Our target is a glutaredoxin-like domain from Corynebacterium.

Here is its sequence: MRRVELMVRESCGSCARVAEQIAPVVAKHGASLSLVDVDKAADPELAMEYGDRLPVVVIDGEEFACWEVDNEDLAAELR

And here is the starting minibinder: GENERRIEASIQENVRIFREVVERLGFSEAELEKVTRRLYQIARNGKPAGHSVEQVKRAFRKLLERSIRNLIRKKAAQ

This is the structural model for those sequences.
């Protein structure tokens, strides 16, 4: 099962929109979707790594996209 | 425009750096092609959102750092 993580933060105005946009594609492909708040996560390095370019989609530990997501590209990646 | 040229030059510099890593570690051209697509994707995403050239270049650097780290981990696991 592929693991999709969306890196987010509370001040990120677009993060909720992108989460809603990708959720149906992730579900359709039987992958899991987790929203990871970079400021609340146990790993303090997440905010340093992702915090200036949120939201970030990470798939199985590999960065896929930041700021925006093309759902066709995401579907192809998850196939 | 000048910003597009600066972004394109930055993409090519990142591709050049990543190619050397891919070759040195013995990974395939497929890894380089994937990162190259992601660099252009970042550039395309940044323009309509109004991100500066500097923000785009920083996103390139972060992608490259993670991608290199991932290849090193893959190599160590072999």
């Amino acid at each position: 099962m592929r693991r999709v993580e969306l890196m987010v933060r509370e001040s990120c105005g677009s993060c909720a929109r992108v989460a809603e946009q990708i959720a149906p594609v992730v579900a359709k492909h039987g992958a899991s979707l987790s929203l990871v708040d970079v400021d609340k996560a146990a790993d303090p390095e997440l905010a340093m790594e992702y915090g200036d370019r949120l939201p970030v989609v990470v798939i199985d530990g590999e960065e896929f996209a930041c700021w925006e997501v093309d759902n066709e590209d995401l579907a192809a990646e998850l196939r | 425009g000048e910003n597009e040229r600066r972004i394109e030059a930055s993409i090519q510099e990142n591709v050049r750096i990543f190619r050397e890593v891919v070759e040195r570690l013995g990974f395939s051209e497929a890894e380089l092609e994937k990162v190259t697509r992601r660099l252009y994707q970042i550039a395309r995403n940044g323009k309509p959102a109004g991100h500066s050239v500097e923000q785009v270049k920083r996103a390139f650097r972060k992608l490259l750092e993670r991608s290199i780290r991932n290849l090193i981990r893959k190599k160590a696991a072999q």

Every structure is predicted, and every verdict on binding is computed from those structures rather than measured.

We begin with two mutations in the binder's third helix, arginine 58 to histidine and arginine 66 to tyrosine, which together appear detrimental to predicted binding. Position 58 trades its salt bridge with target Asp52 for a hydrogen bond. Position 66 gives up target Glu49 and Tyr50 and settles against Glu62 and Glu63. Losing two salt bridges may be the cost, but we cannot apportion the blame.

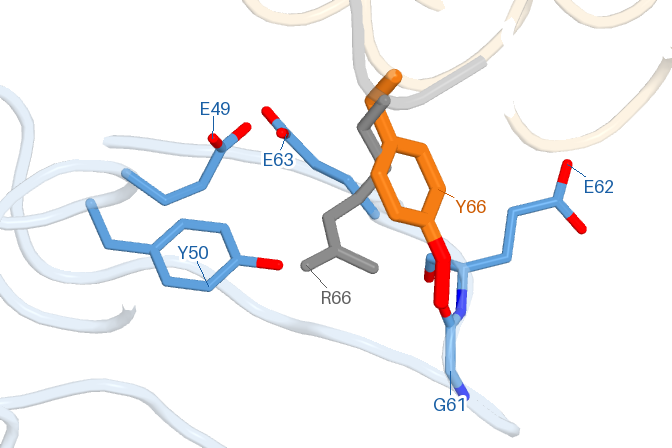
Arginine 66 to tyrosine, with the old side chain gray, the new one orange, and target Glu49, Tyr50, Gly61, Glu62 and Glu63 blue. Dashes in these pictures mark polar contacts in a single prediction; only those that persist from model to model count as bonds in the text.

It would seem that isoleucine 42 to valine, in helix 2, leaves predicted affinity higher. Both side chains rest against target Cys66 and Trp67, so the contacts do not explain the gain. This design replaces the starting one as the current lead.

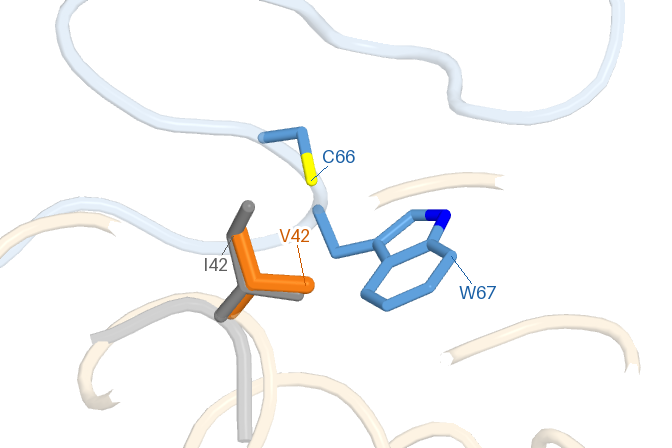
Isoleucine 42 to valine, beside target Cys66 and Trp67.

With glutamine 41 to tryptophan, the modelled grip on the target is far looser than before. The glutamine, in helix 2, only grazes target Phe64, Ala65 and Asp73. With tryptophan the binder cannot be placed reliably, so poor accommodation of the bulky ring is only a guess.

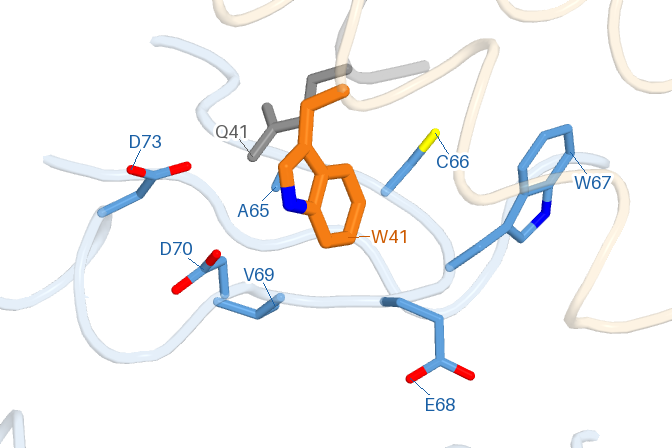
Glutamine 41 to tryptophan, with target Ala65 through Asp70 and Asp73.

Looking at leucine 63 to tyrosine, in helix 3, the computed verdict is neutral. The ring lies against target Glu63 as the leucine does, suggesting that another large side chain can do the same job. We keep the leucine.

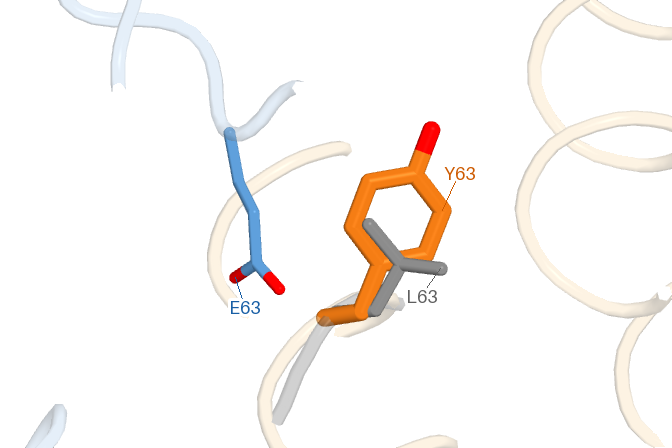
Leucine 63 to tyrosine, beside target Glu63.

The predicted effect of leucine 63 to alanine on binding is strongly negative. Alanine makes no lasting contact with the target, and binder Lys34 and Arg38 both lose salt bridges to target Glu62. The leucine's bulk may help seat the neighboring helix too.

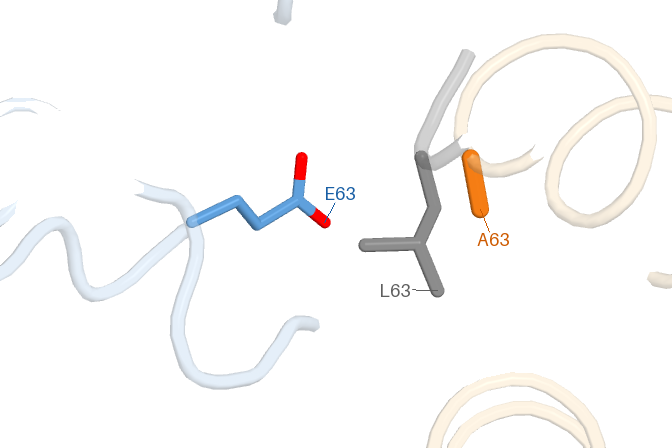
Leucine 63 to alanine, with target Glu63.

Consider leucine 63 to asparagine. Relative to the current lead, expected affinity is sharply lowered. A hydrogen bond to target Glu63 replaces the packing against it. Since tyrosine is tolerated and alanine is not, this position probably needs a broad nonpolar surface, which a small amide cannot supply.

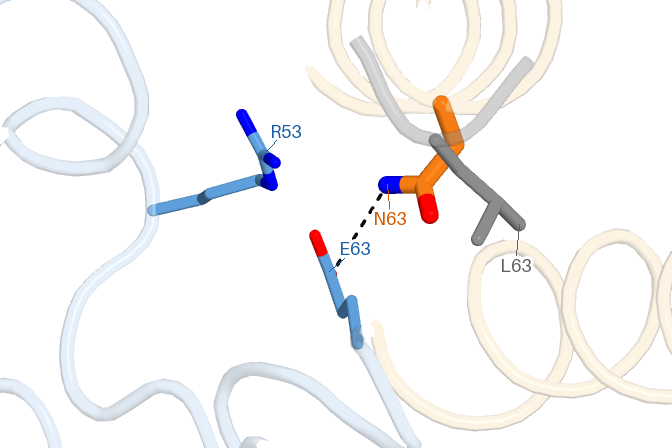
Leucine 63 to asparagine, near target Arg53 and Glu63.

Glutamine 41 to arginine appears highly beneficial to predicted binding. Where glutamine only brushes the target, arginine lies against Phe64 and Ala65, hydrogen-bonds to the Phe64 backbone and forms a salt bridge with Asp73. A long, positive side chain plausibly suits this acidic surface, though we cannot separate gaining arginine from losing glutamine. This becomes the current lead.

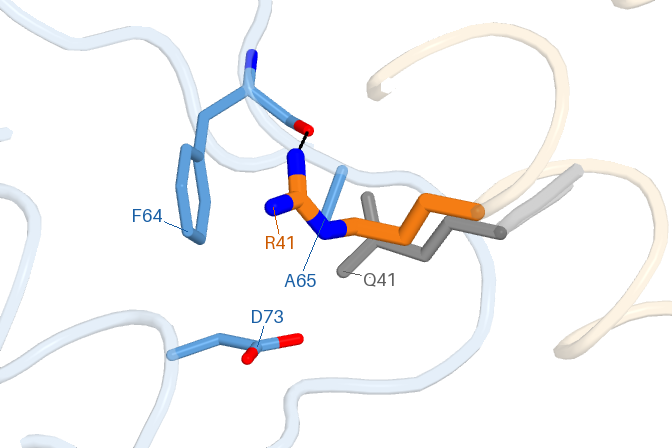
Glutamine 41 to arginine, with target Phe64, Ala65 and Asp73.

It would seem that arginine 58 to threonine leaves computed affinity where it was. The salt bridge to target Asp52 disappears, but binder Lys62, one helical turn away, takes it over and also bonds to the backbone of target Met48. That may compensate, and the current lead stands.

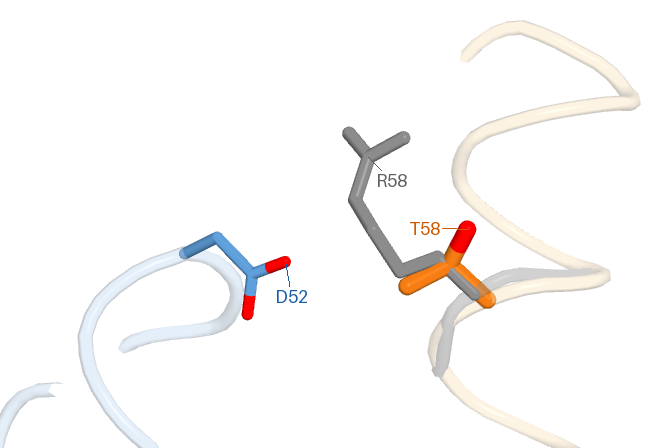
Arginine 58 to threonine, near target Asp52.

With valine 56 to threonine, in helix 3, the predicted grip is no tighter or looser than before. Valine sits against target Trp67, while the similarly sized but more polar threonine hardly reaches it. That particular contact seems to contribute little.

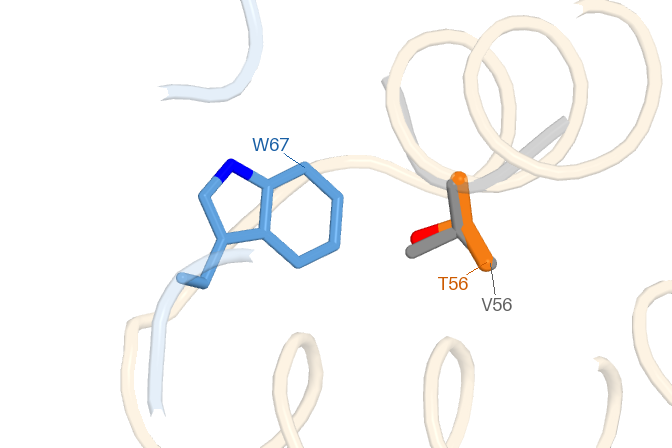
Valine 56 to threonine, beside target Trp67.

Looking at alanine 59 to leucine, also in helix 3, the modelled verdict is very unfavorable. Leucine keeps alanine's contact with target Trp67 and adds Arg53. Elsewhere, though, salt bridges to target Glu49 and Glu77 break, binder Val42 leaves target Cys66, and binder Lys62, while gaining target Asp52, sits close to the like charge of Arg53. The extra bulk probably shifts how the two proteins meet.

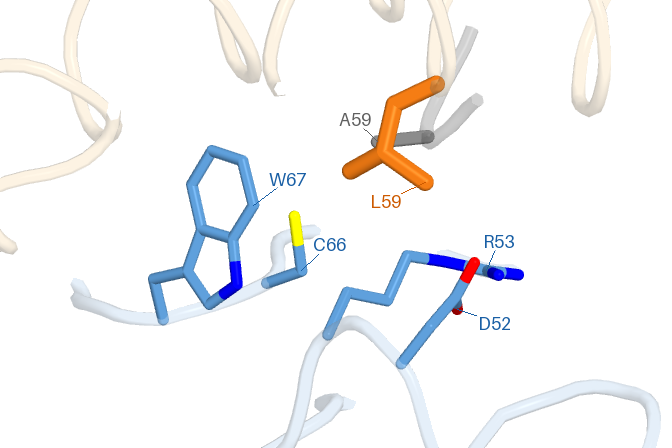
Alanine 59 to leucine, among target Asp52, Arg53, Cys66 and Trp67.

The joint effect of histidine 51 to arginine and valine 56 to threonine on predicted binding is neutral. From the binder's loop, arginine leans on target Trp67 as histidine does. Threonine again makes only glancing contact, while binder Ala49 now meets the ring. Trp67 stays covered, which may be enough, and neither mutation is kept.

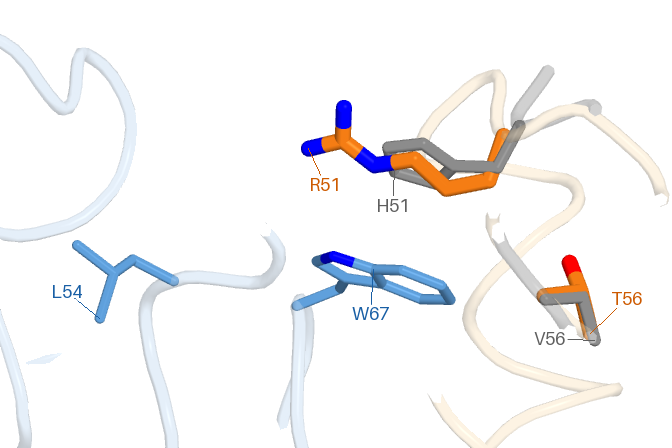
Histidine 51 to arginine and valine 56 to threonine, with target Leu54 and Trp67.

Consider arginine 38 to glutamine, in helix 2. Against the current lead, predicted affinity is lowered. Glutamine preserves the hydrogen bond to the backbone of target Glu63 but forfeits salt bridges with Glu62 and Glu77. Beside two acidic groups, the positive charge is likely what matters.

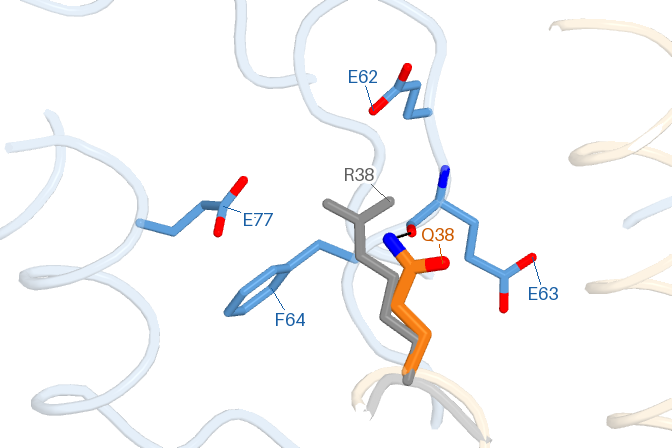
Arginine 38 to glutamine, with target Glu62, Glu63, Phe64 and Glu77.

Proline 48 to lysine and alanine 49 to threonine together appear beneficial to modelled binding. Neither original residue, at the end of helix 2, holds a consistent contact. Now the threonine rests on target Glu68, the lysine skims it, and binder Arg41 adds packing against target Asp73. The new contacts, the added positive charge or the removal of proline could each help, so the credit goes to the pair. Both join the current lead.

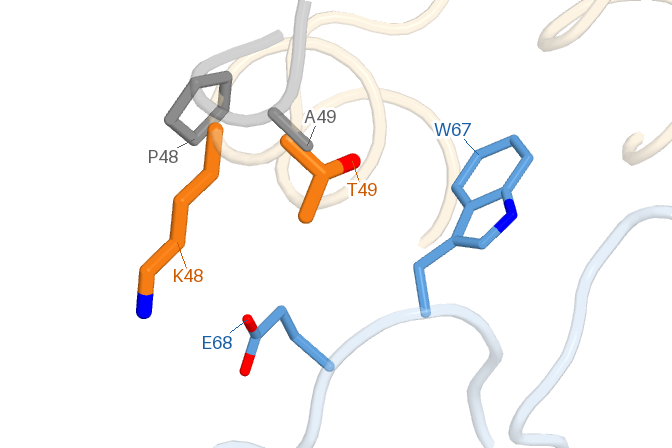
Proline 48 to lysine and alanine 49 to threonine, near target Trp67 and Glu68.

It would seem that alanine 59 to proline leaves expected affinity far lower. Both residues touch target Arg53 and Trp67, but further along the helix, binder Arg69 loses target Glu49 and binder Asn70 loses the backbone of target Gly61. Binder Lys62 again approaches both Asp52 and the positive Arg53 on the target. Proline adds bulk and cannot donate a backbone hydrogen bond, so it may distort helix 3.

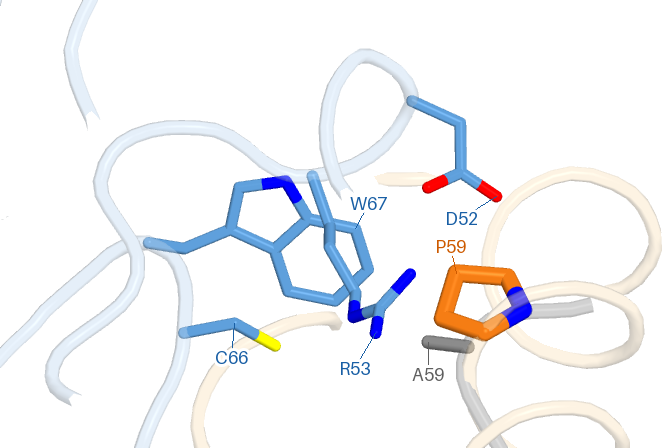
Alanine 59 to proline, among target Asp52, Arg53, Cys66 and Trp67.

With arginine 58 to glutamate, the computed grip is about as tight as before. The salt bridge to target Asp52 goes, and binder Lys62 gains a bond to the backbone of target Met48. We keep the arginine, but tolerance of a reversed charge hints that the earlier loss with histidine 58 and tyrosine 66 owes more to position 66.

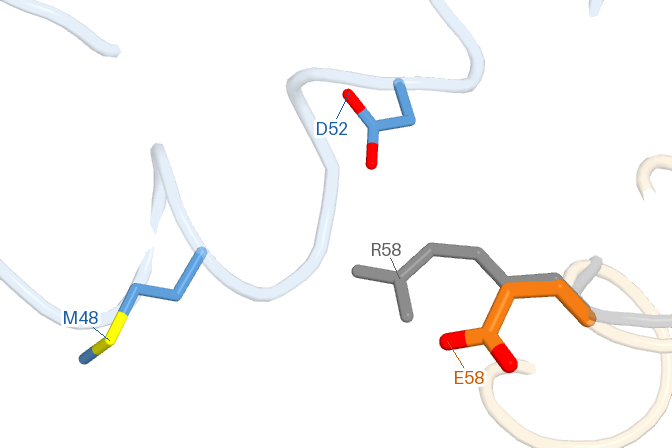
Arginine 58 to glutamate, with target Met48 and Asp52.

Looking at alanine 59 to glycine, the predicted verdict is neutral. Glycine loses the contact with target Trp67 and scarcely meets Arg53. Set beside leucine and proline, this suggests that being small matters more here than making contact. Alanine stays.

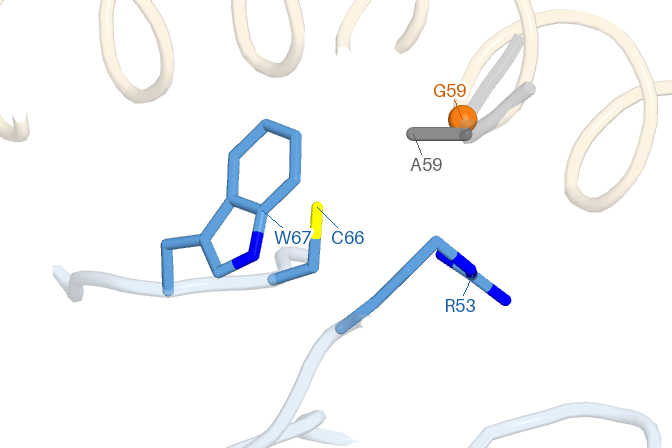
Alanine 59 to glycine, near target Arg53, Cys66 and Trp67.

The effect of arginine 69 to lysine on modelled binding is neutral. This helix 3 position loses its salt bridge with target Glu49, and binder Arg66 loses its hydrogen bond to target Tyr50. Both links look dispensable, and the current lead is unchanged.

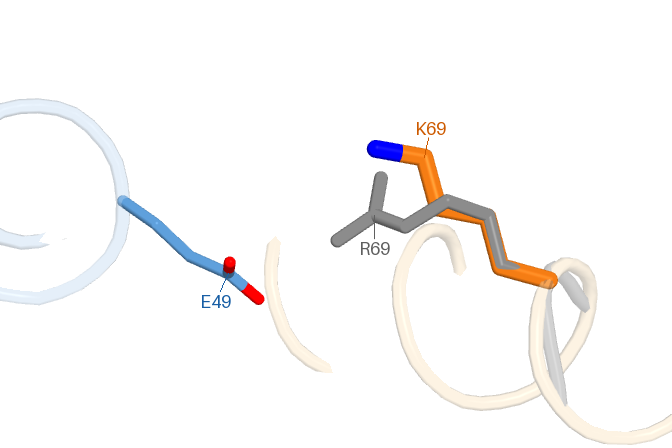
Arginine 69 to lysine, near target Glu49.

Consider arginine 41 to serine. Relative to the current lead, predicted affinity is neither raised nor lowered, so arginine stays. Yet serine gives up the contacts with target Phe64, Ala65 and Asp73. Those contacts alone therefore cannot explain arginine's large advantage over glutamine. Perhaps removing glutamine is what counts, or the mutations at 48 and 49 now compensate.

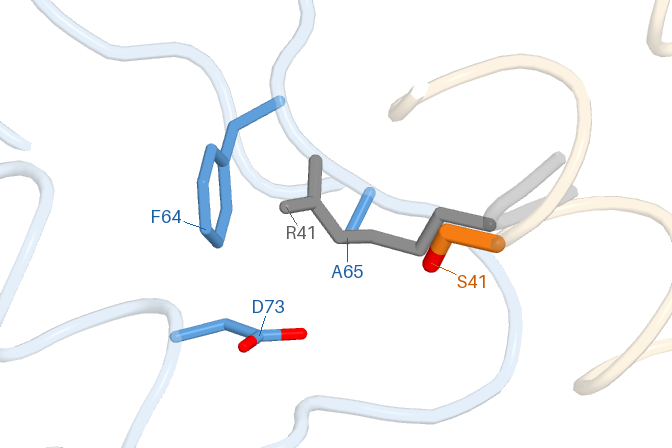
Arginine 41 to serine, with target Phe64, Ala65 and Asp73.

The best design overall carries glutamine 41 to arginine, isoleucine 42 to valine, proline 48 to lysine and alanine 49 to threonine. It is predicted to bind far better than the start, with a confidently modelled interface.

Here is its sequence: GENERRIEASIQENVRIFREVVERLGFSEAELEKVTRRLYRVARNGKKTGHSVEQVKRAFRKLLERSIRNLIRKKAAQ

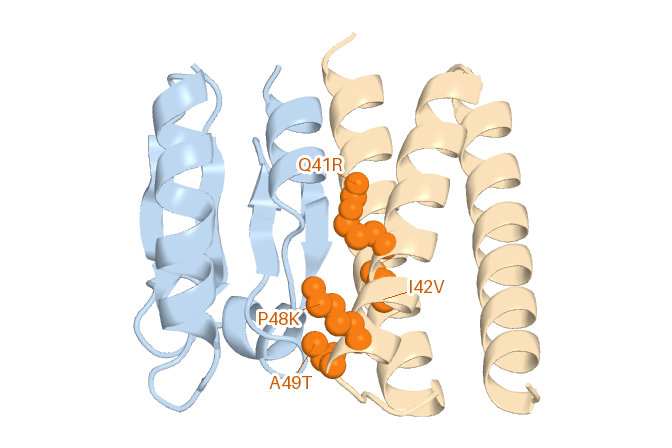
The whole final complex, with the target pale blue, the binder pale orange and the side chains that differ from the start as orange spheres.

So what does this target want? The predictions favor two helices that bring positive charge to its acidic surface and surround its Trp67. On binder helix 2, they favor arginine at 38, facing target Glu62 and Glu77, and valine over isoleucine at 42, against target Cys66. They also favor the pair of lysine 48 and threonine 49 near target Glu68. At binder position 41, arginine does well and serine can stand in for it in the final design, while glutamine and tryptophan fare poorly. Binder Asn45 bonds to the target's backbone at Cys66 and Glu68, though its importance is untested.

On binder helix 3, the predictions favor a tiny residue at 59, a large one with nonpolar surface at 63, and probably arginine at 66, facing target Glu49. Positions 56, 58 and 69, like 51 in the loop, look more forgiving. What they advise against is bulk or proline at 59, a small or short polar side chain at 63, tryptophan at 41, and losing the positive charge at 38.